# Mutations in a nanobody against a Hyphomicrobiales BLUF domain-containing protein

The binder covered a helical surface and adjoining loop on a BLUF domain-containing protein from Hyphomicrobiales, where exposed leucines lay among charged side chains. All structures were modeled, and every effect on binding is a prediction, not a measurement.

Target sequence: MFLFRLVFYSRSRITELGNSVAKEMRAILDASVRNNPPAGLTGALIFNDQYFAQILEGDRAAVTRSFCKIAADPRHSNQVIVEAKPIEQRMFTDWSMAYAGHSDEIDLLYLKHSVTIGLNPRTMTAASLTAFIADLVRSDARVAHTSISQSGDAISGPRIAPAAKKSAAG

Starting nanobody (VHH): EVQLVESGGGLVQAGGSLRLFCAASGFTLEKEFTAWLRQAPGKRREWVALITDTGKIFYADSVKDRFTISRDNAKNTVSLQMNSLKPEDTAIYFCARSSDNGDLLWGQGTQVTVSS

Backbone model:
Amino acid sequence: MFLFRLVFYSRSRITELGNSVAKEMRAILDASVRNNPPAGLTGALIFNDQYFAQILEGDRAAVTRSFCKIAADPRHSNQVIVEAKPIEQRMFTDWSMAYAGHSDEIDLLYLKHSVTIGLNPRTMTAASLTAFIADLVRSDARVAHTSISQSGDAISGPRIAPAAKKSAAG
Amino acid sequence: EVQLVESGGGLVQAGGSLRLFCAASGFTLEKEFTAWLRQAPGKRREWVALITDTGKIFYADSVKDRFTISRDNAKNTVSLQMNSLKPEDTAIYFCARSSDNGDLLWGQGTQVTVSS
């Protein structure tokens, strides 16, 4: 296996096309749950009304096939690869999805990685975008994840959190 | 146990100054992302000053040139010097830290009240 990481972002067309964000994110999650584990793909997807940003990890052939399918999806456009490189070990153990919204917790993560409020992948370095995605899917902003475990384990269904709750004391 | 504790808040007249402190225990603040945020009554929490893991400092426009953030590694504290205070600076002030893993830690806050 030639372990590979691809980091990219794109402009969301979901609301532009008149579609429900919640419905389309459920469809993306269901497809990812079905397709990513058998292909050995891990990583993360983050989204808001304007952008998708994604990390895919796995064998380079599997990552490439998945990217080509993702790039052809009409729910987004203007795909930009920020980084594509061989890796020694995975950063992600499963595939996760998070909403890039606004809360005390999420706003602090924006400030940490871009010194601005809101997701602006066009102005972020590969390192900053990768670290932001990783932090966001480990936070209360995570809305879903897959679990790859021993044979026969069911992939957990999507976990849709309400708006991220405050994490500050007092 | 890891925690942040803010202190130094109080009542001050407009045009006055206060210095806030954020003391860390259970971990070291050096090379950690740290921010001061504030929440006025009925408003969302907003950031005011931050220091990055590489030591770069940024301020919100509303406090630029009036507030100064600094870190004292020997005392394991971050402070906020607030000068030329205005009534609109009245808020609960929080410090927050984000670790390399993205773990967030918040203090309980300290009240600053600026009378006109």

Numbering is sequential along each chain, not by an antibody scheme. Initially, binder R45 formed a salt bridge with target D104, W106 lay against D104 and L108, W47 against L111 and I117, and F58 against V115. Each mutant was compared with the template, the best design up to that point. Mutated positions belong to the binder, and the residues they contact to the target.

## S99D

S99 in CDR3 hydrogen-bonded to target K112 through its backbone. Aspartate reduced predicted binding and left no reliable pose. A backbone bond needs no particular side chain, so the contacts did not explain the loss.

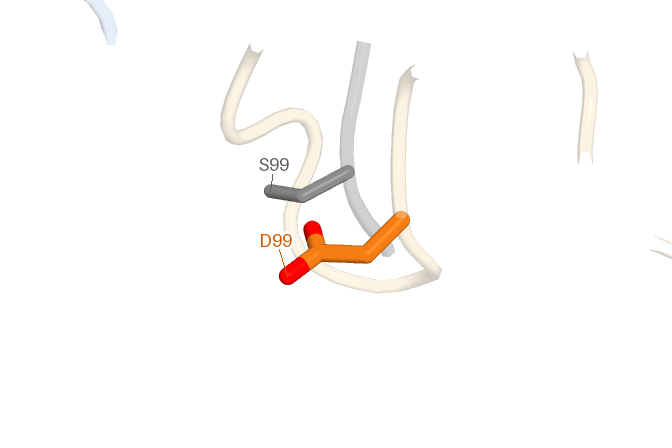
S99D, with the old side chain gray and the new one orange; target residues, blue in close-ups, are too distant to appear here. The close-ups each come from a single predicted structure, whose polar contacts are dashed; the description keeps to bonds found in a majority of the models.

## N101R

N101 in CDR3 grazed target D135 and R138. With arginine, predicted binding was essentially unchanged, and the template stayed. The pose shifted and R101 only brushed D135, apparently gaining little from the opposite charge.

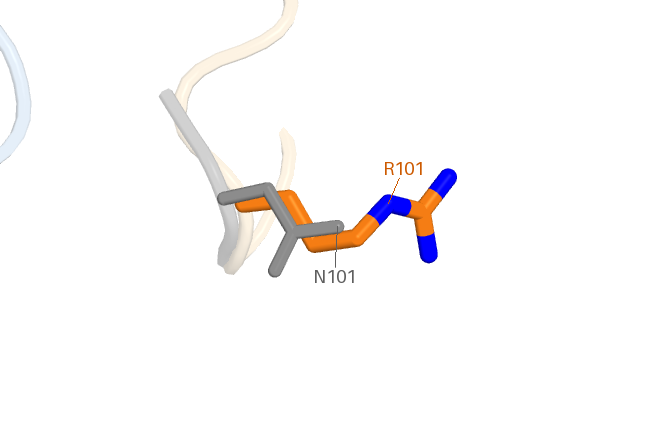
N101R, with no target residue near enough to draw.

## S99V

Valine replaced the serine whose backbone bonded to K112. The mutant was expected to be a weaker binder and could not be placed with confidence. Its branched side chain may have altered the loop conformation.

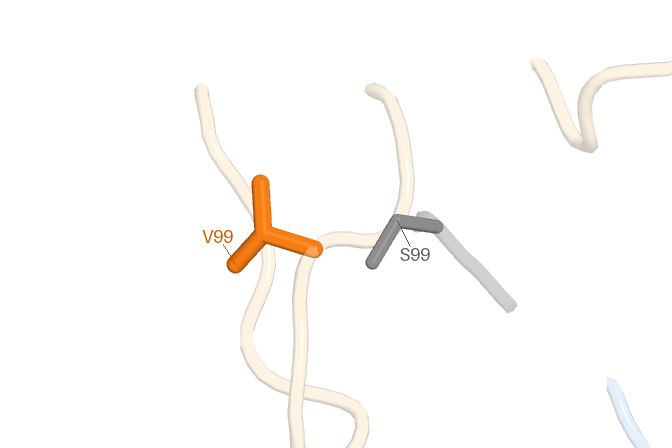
S99V laid onto the template pose, with no target residue in range.

## F33Y/L104S

F33 in CDR1 rested on target L108, L111 and K112, and L104 in CDR3 on E105 and L108. The model made this mutant less likely to bind, and its pose was uncertain. Both mutations put hydroxyls against a largely nonpolar patch, and either could have been costly.

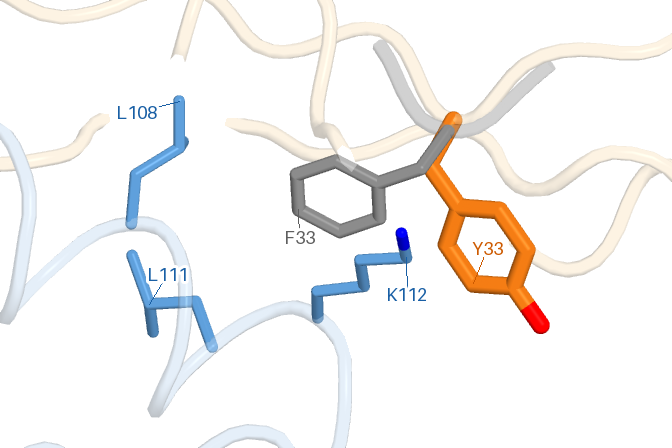
F33Y laid onto the template pose, with target L108, L111 and K112.

## S99G/N101Y

These mutations changed the backbone partner of K112 and the asparagine skirting D135 and R138. Predicted binding was reduced, with no dependable pose. Glycine may have loosened CDR3, or tyrosine may have fitted poorly.

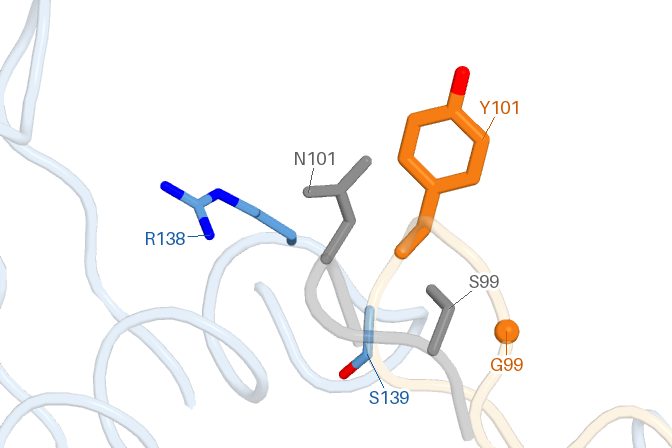
S99G/N101Y laid onto the template pose, with target R138 and S139.

## N101R/L104V

N101 lay loosely by D135 and R138, while L104 pressed on E105 and L108. Predicted binding improved, and this mutant became the template. R101 made a backbone hydrogen bond to R138, and V104 kept the leucine's contacts while adding L109. Since N101R alone had been neutral, the compact valine probably mattered, by itself or together with the arginine.

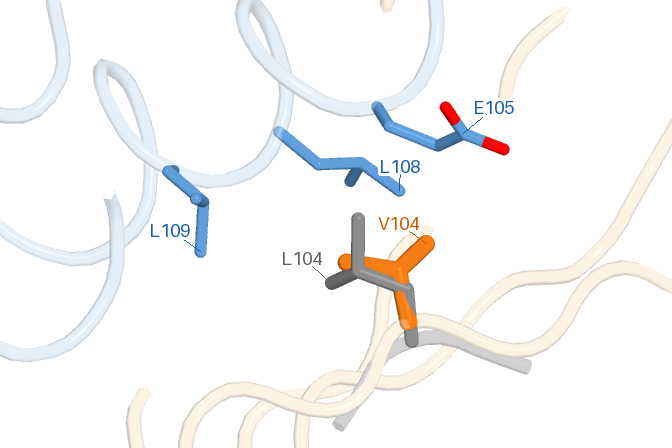
L104V with target E105, L108 and L109.

## A96S/S99D

A96 in CDR3 sat against L108, and the S99 backbone bonded to K112. This mutant was far less likely to bind, by the model, and had no credible pose. S99D had already been unfavorable alone, and a hydroxyl beside the target leucine may have added a penalty.

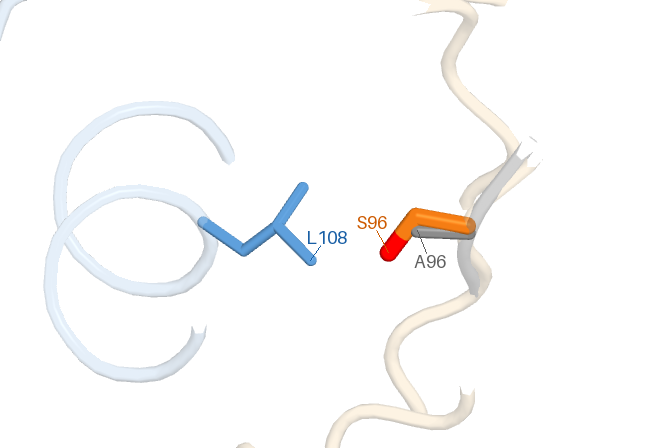
A96S laid onto the template pose, with target L108.

## G102E

G102 in CDR3 made glancing contact with target L109, K112 and D135. Glutamate sharply reduced predicted binding, and the pose became unreliable. The loop may have needed glycine's small size or backbone freedom, and D135 could have repelled the added acid.

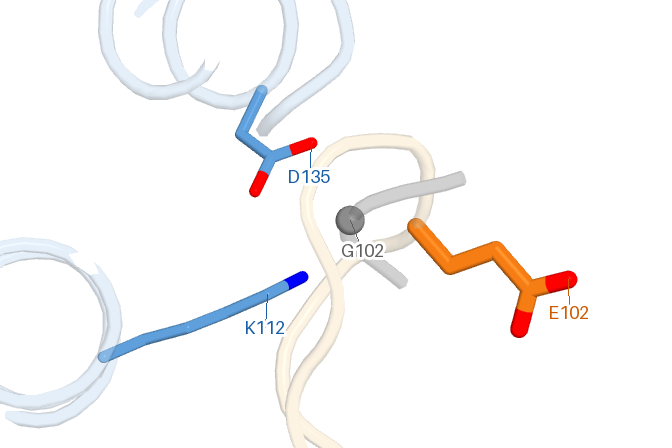
G102E laid onto the template pose, with target K112 and D135.

## D53Q

D53 in CDR2 had no consistent target contact. The glutamine mutant was expected to be a stronger binder and was carried forward. Q53 lay against K112, suggesting that reaching the lysine with a longer, neutral side chain was worth more than a nearby negative charge.

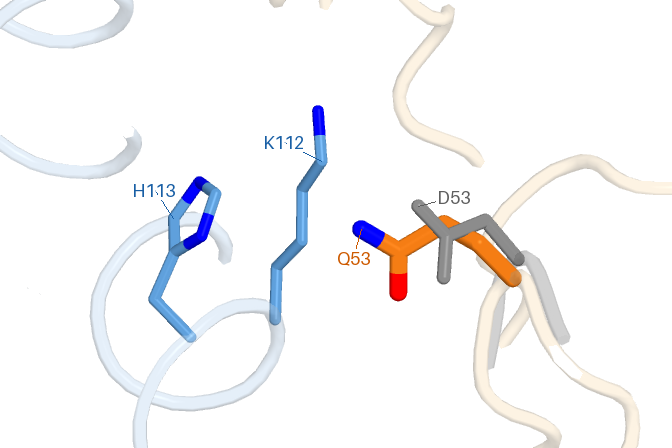
D53Q with target K112 and H113.

## R97V/R101H

In the current template, CDR3 residue R97 brushed L108, and R101 only grazed D135 and R138. Predicted binding was about the same, so neither mutation was kept. V97 made no lasting contact, and H101 lightly touched D135, R138 and S139. The pose shifted, bringing binder L37 onto L108 and taking V104 off L109, changes that may have offset each other.

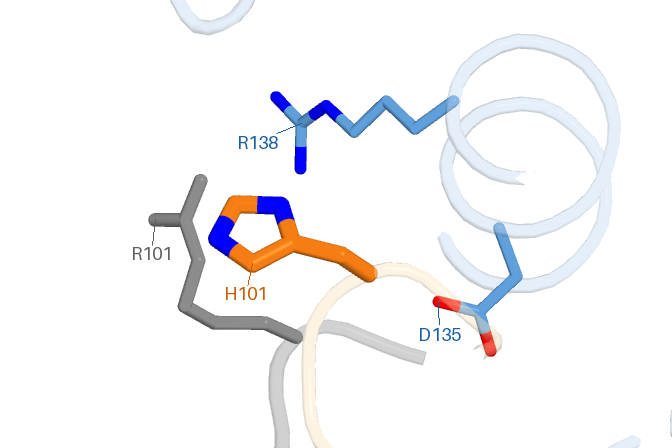
R101H with target D135 and R138.

## S98V/S99D

S98 in CDR3 lay against K112 and hydrogen-bonded to it, while S99 bonded to the same lysine through its backbone. The pair improved predicted binding and became the template.

V98 gave up the hydrogen bond but packed against both L108 and K112, and D99 retained the backbone bond. Binder L37 settled on L108 and R101 on R138, while F33 and A96 left L108 and V104 left L109. Valine plausibly suited the leucine and the lysine's hydrocarbon stem, allowing an aspartate that had fared poorly in earlier backgrounds. S98V was not tested alone, however.

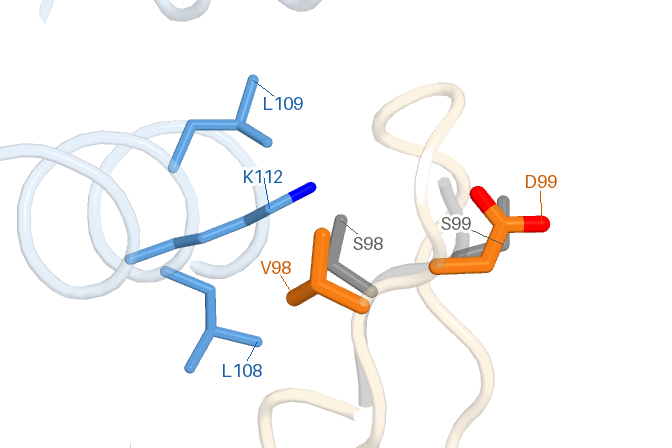
S98V/S99D with target L108, L109 and K112.

## F33L/L50D

F33 now covered L111 and K112, and L50 in CDR2 also met L111. A much weaker binder was predicted, without a trustworthy pose. Losing the ring and placing a charge against the target leucine could each have disrupted this hydrophobic cluster.

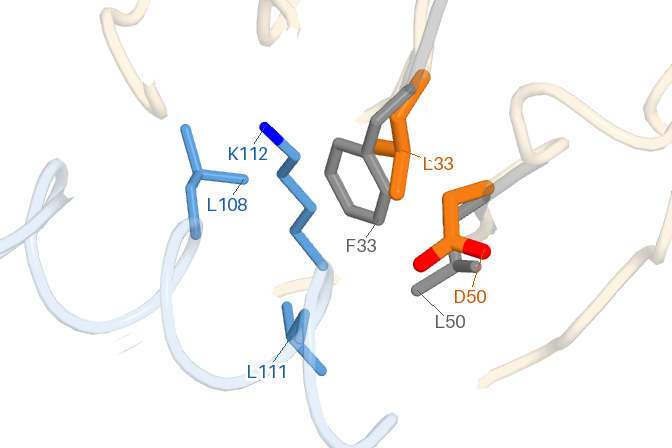
F33L/L50D laid onto the template pose, with target L108, L111 and K112.

## I57P

I57 in CDR2 did not regularly touch the target. Proline left predicted binding effectively unchanged and was not adopted. P57 also stayed clear of the target, probably explaining the tolerance, although Q53 lost its contact with K112.

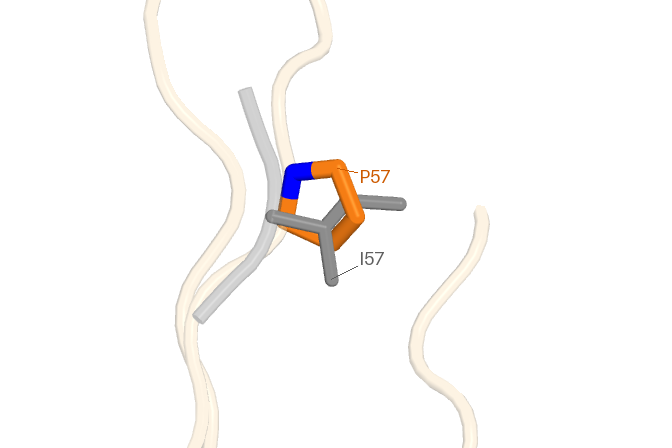
I57P, with no target residue close enough to show.

## F33I

Isoleucine replaced the ring resting on L111 and K112. Predicted binding was greatly reduced, and no convincing pose emerged. This single mutation suggested that hydrophobicity was not enough, and that the size or flat shape of phenylalanine mattered.

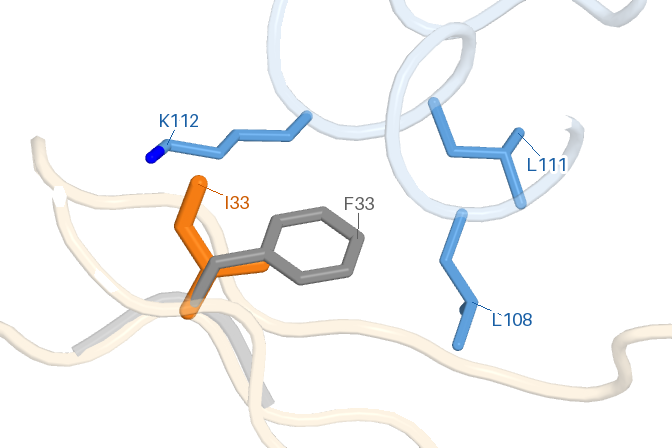
F33I laid onto the template pose, with target L108, L111 and K112.

## A35V/V98I

A35, at the end of CDR1, just reached L108, and V98 lay against L108 and K112. By the model, the mutant was much less likely to bind. Both new residues kept those contacts, but Q53 left K112, and the backbone hydrogen bond from G102 to D135, present in the template, was lost. The extra bulk may have displaced the surrounding loops.

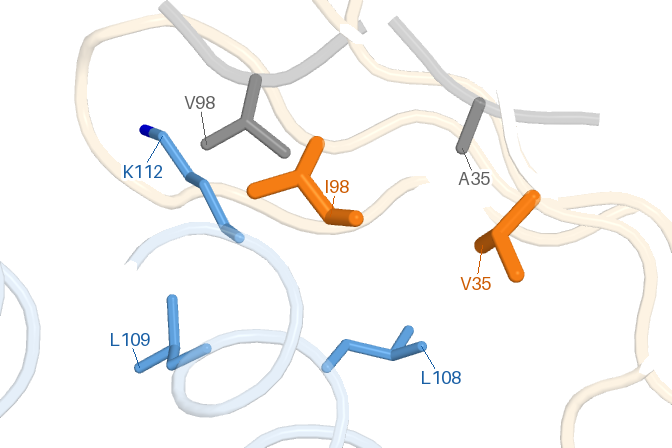
A35V/V98I with target L108, L109 and K112.

## F33M/Q53Y

F33 and Q53 both contacted K112, and F33 also met L111. The mutant was expected to be a far weaker binder, and its placement was uncertain. Flexible methionine may have substituted poorly for the ring, though tyrosine could also have crowded the lysine.

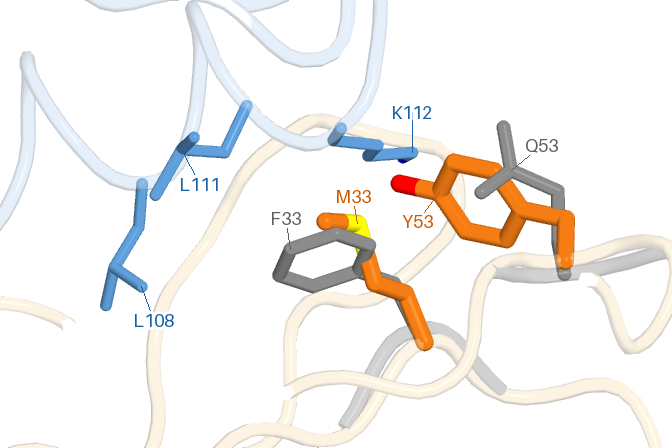
F33M/Q53Y laid onto the template pose, with target L108, L111 and K112.

## V98F/G102W

V98 sat on L108 and K112, and the G102 backbone bonded to D135. Predicted binding was severely reduced, with no reliable pose. The aromatic side chains were probably too large for a loop lying so near the target helices.

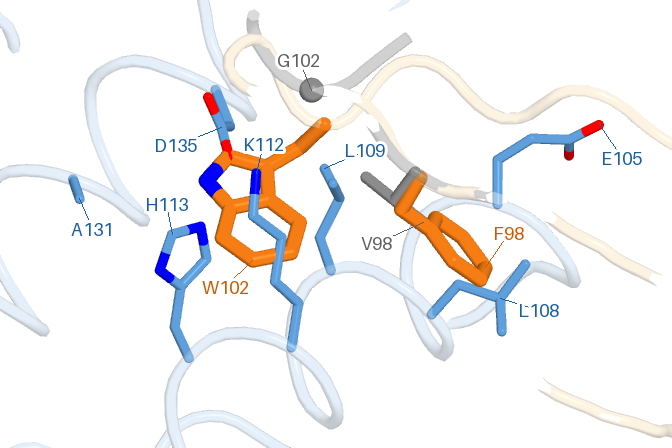
V98F/G102W laid onto the template pose, with target E105, L108, L109, K112, H113, A131 and D135.

## F33L/A35I

F33 lay on L111 and K112, with A35 at the edge of L108. The model rated this mutant far less likely to bind and gave no firm pose. Loss of the ring, crowding near L108, or both could have been responsible.

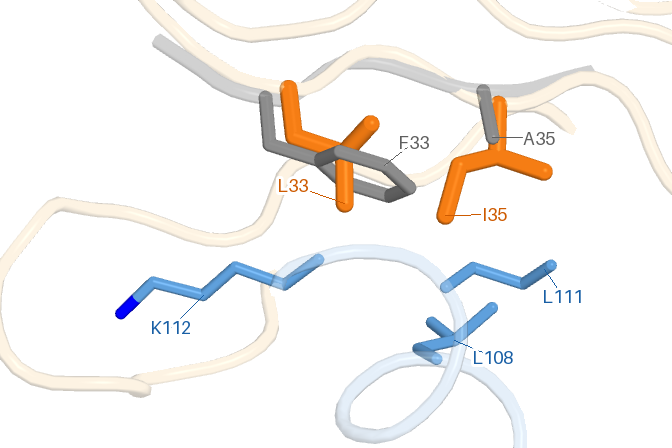
F33L/A35I with target L108, L111 and K112.

## Final design

The best design carried D53Q/S98V/S99D/N101R/L104V. Its predicted binding was greatly improved over the start, although the modeled interface was only moderately confident.

Final sequence: EVQLVESGGGLVQAGGSLRLFCAASGFTLEKEFTAWLRQAPGKRREWVALITQTGKIFYADSVKDRFTISRDNAKNTVSLQMNSLKPEDTAIYFCARVDDRGDVLWGQGTQVTVSS

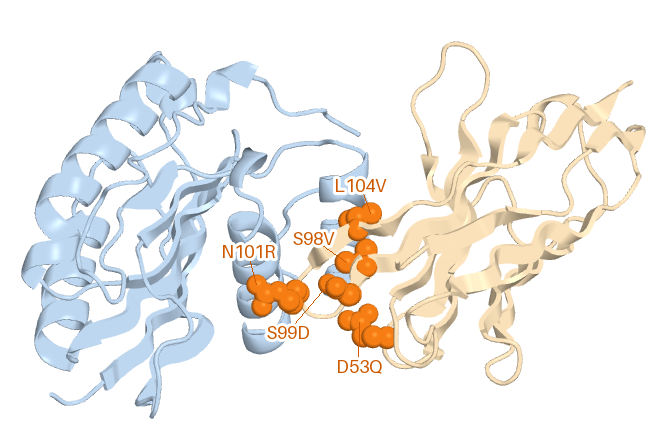
The final complex, with the target pale blue, the binder pale orange and side chains that differ from the start as orange spheres.

## What the predictions favored

The predictions favored close, nonpolar packing around target L108, L111 and K112. Binder F33 and L50 covered L111, and every mutant that replaced F33 fared worse. Compact valines at 98 and 104, each adopted with a partner mutation, met L108 alongside L37. K112 was served by packing from F33, V98 and neutral Q53, plus a backbone bond from position 99, where aspartate was favorable only together with V98.

At the edge of the site, the backbones of R101 and G102 bonded to target R138 and D135. Glycine was preferred at 102, whereas arginine at 101 showed no advantage alone and lay near a like charge. Binder R45, W47, F58 and W106 supplied a salt bridge to D104 and aromatic packing on the helix and loop, but were never varied.

The predictions argued against replacing F33 or G102. From combined mutations only, they also disfavored side chains larger than alanine at 35 or valine at 98, and polar groups at 50, 96 or 104, facing the target's leucines.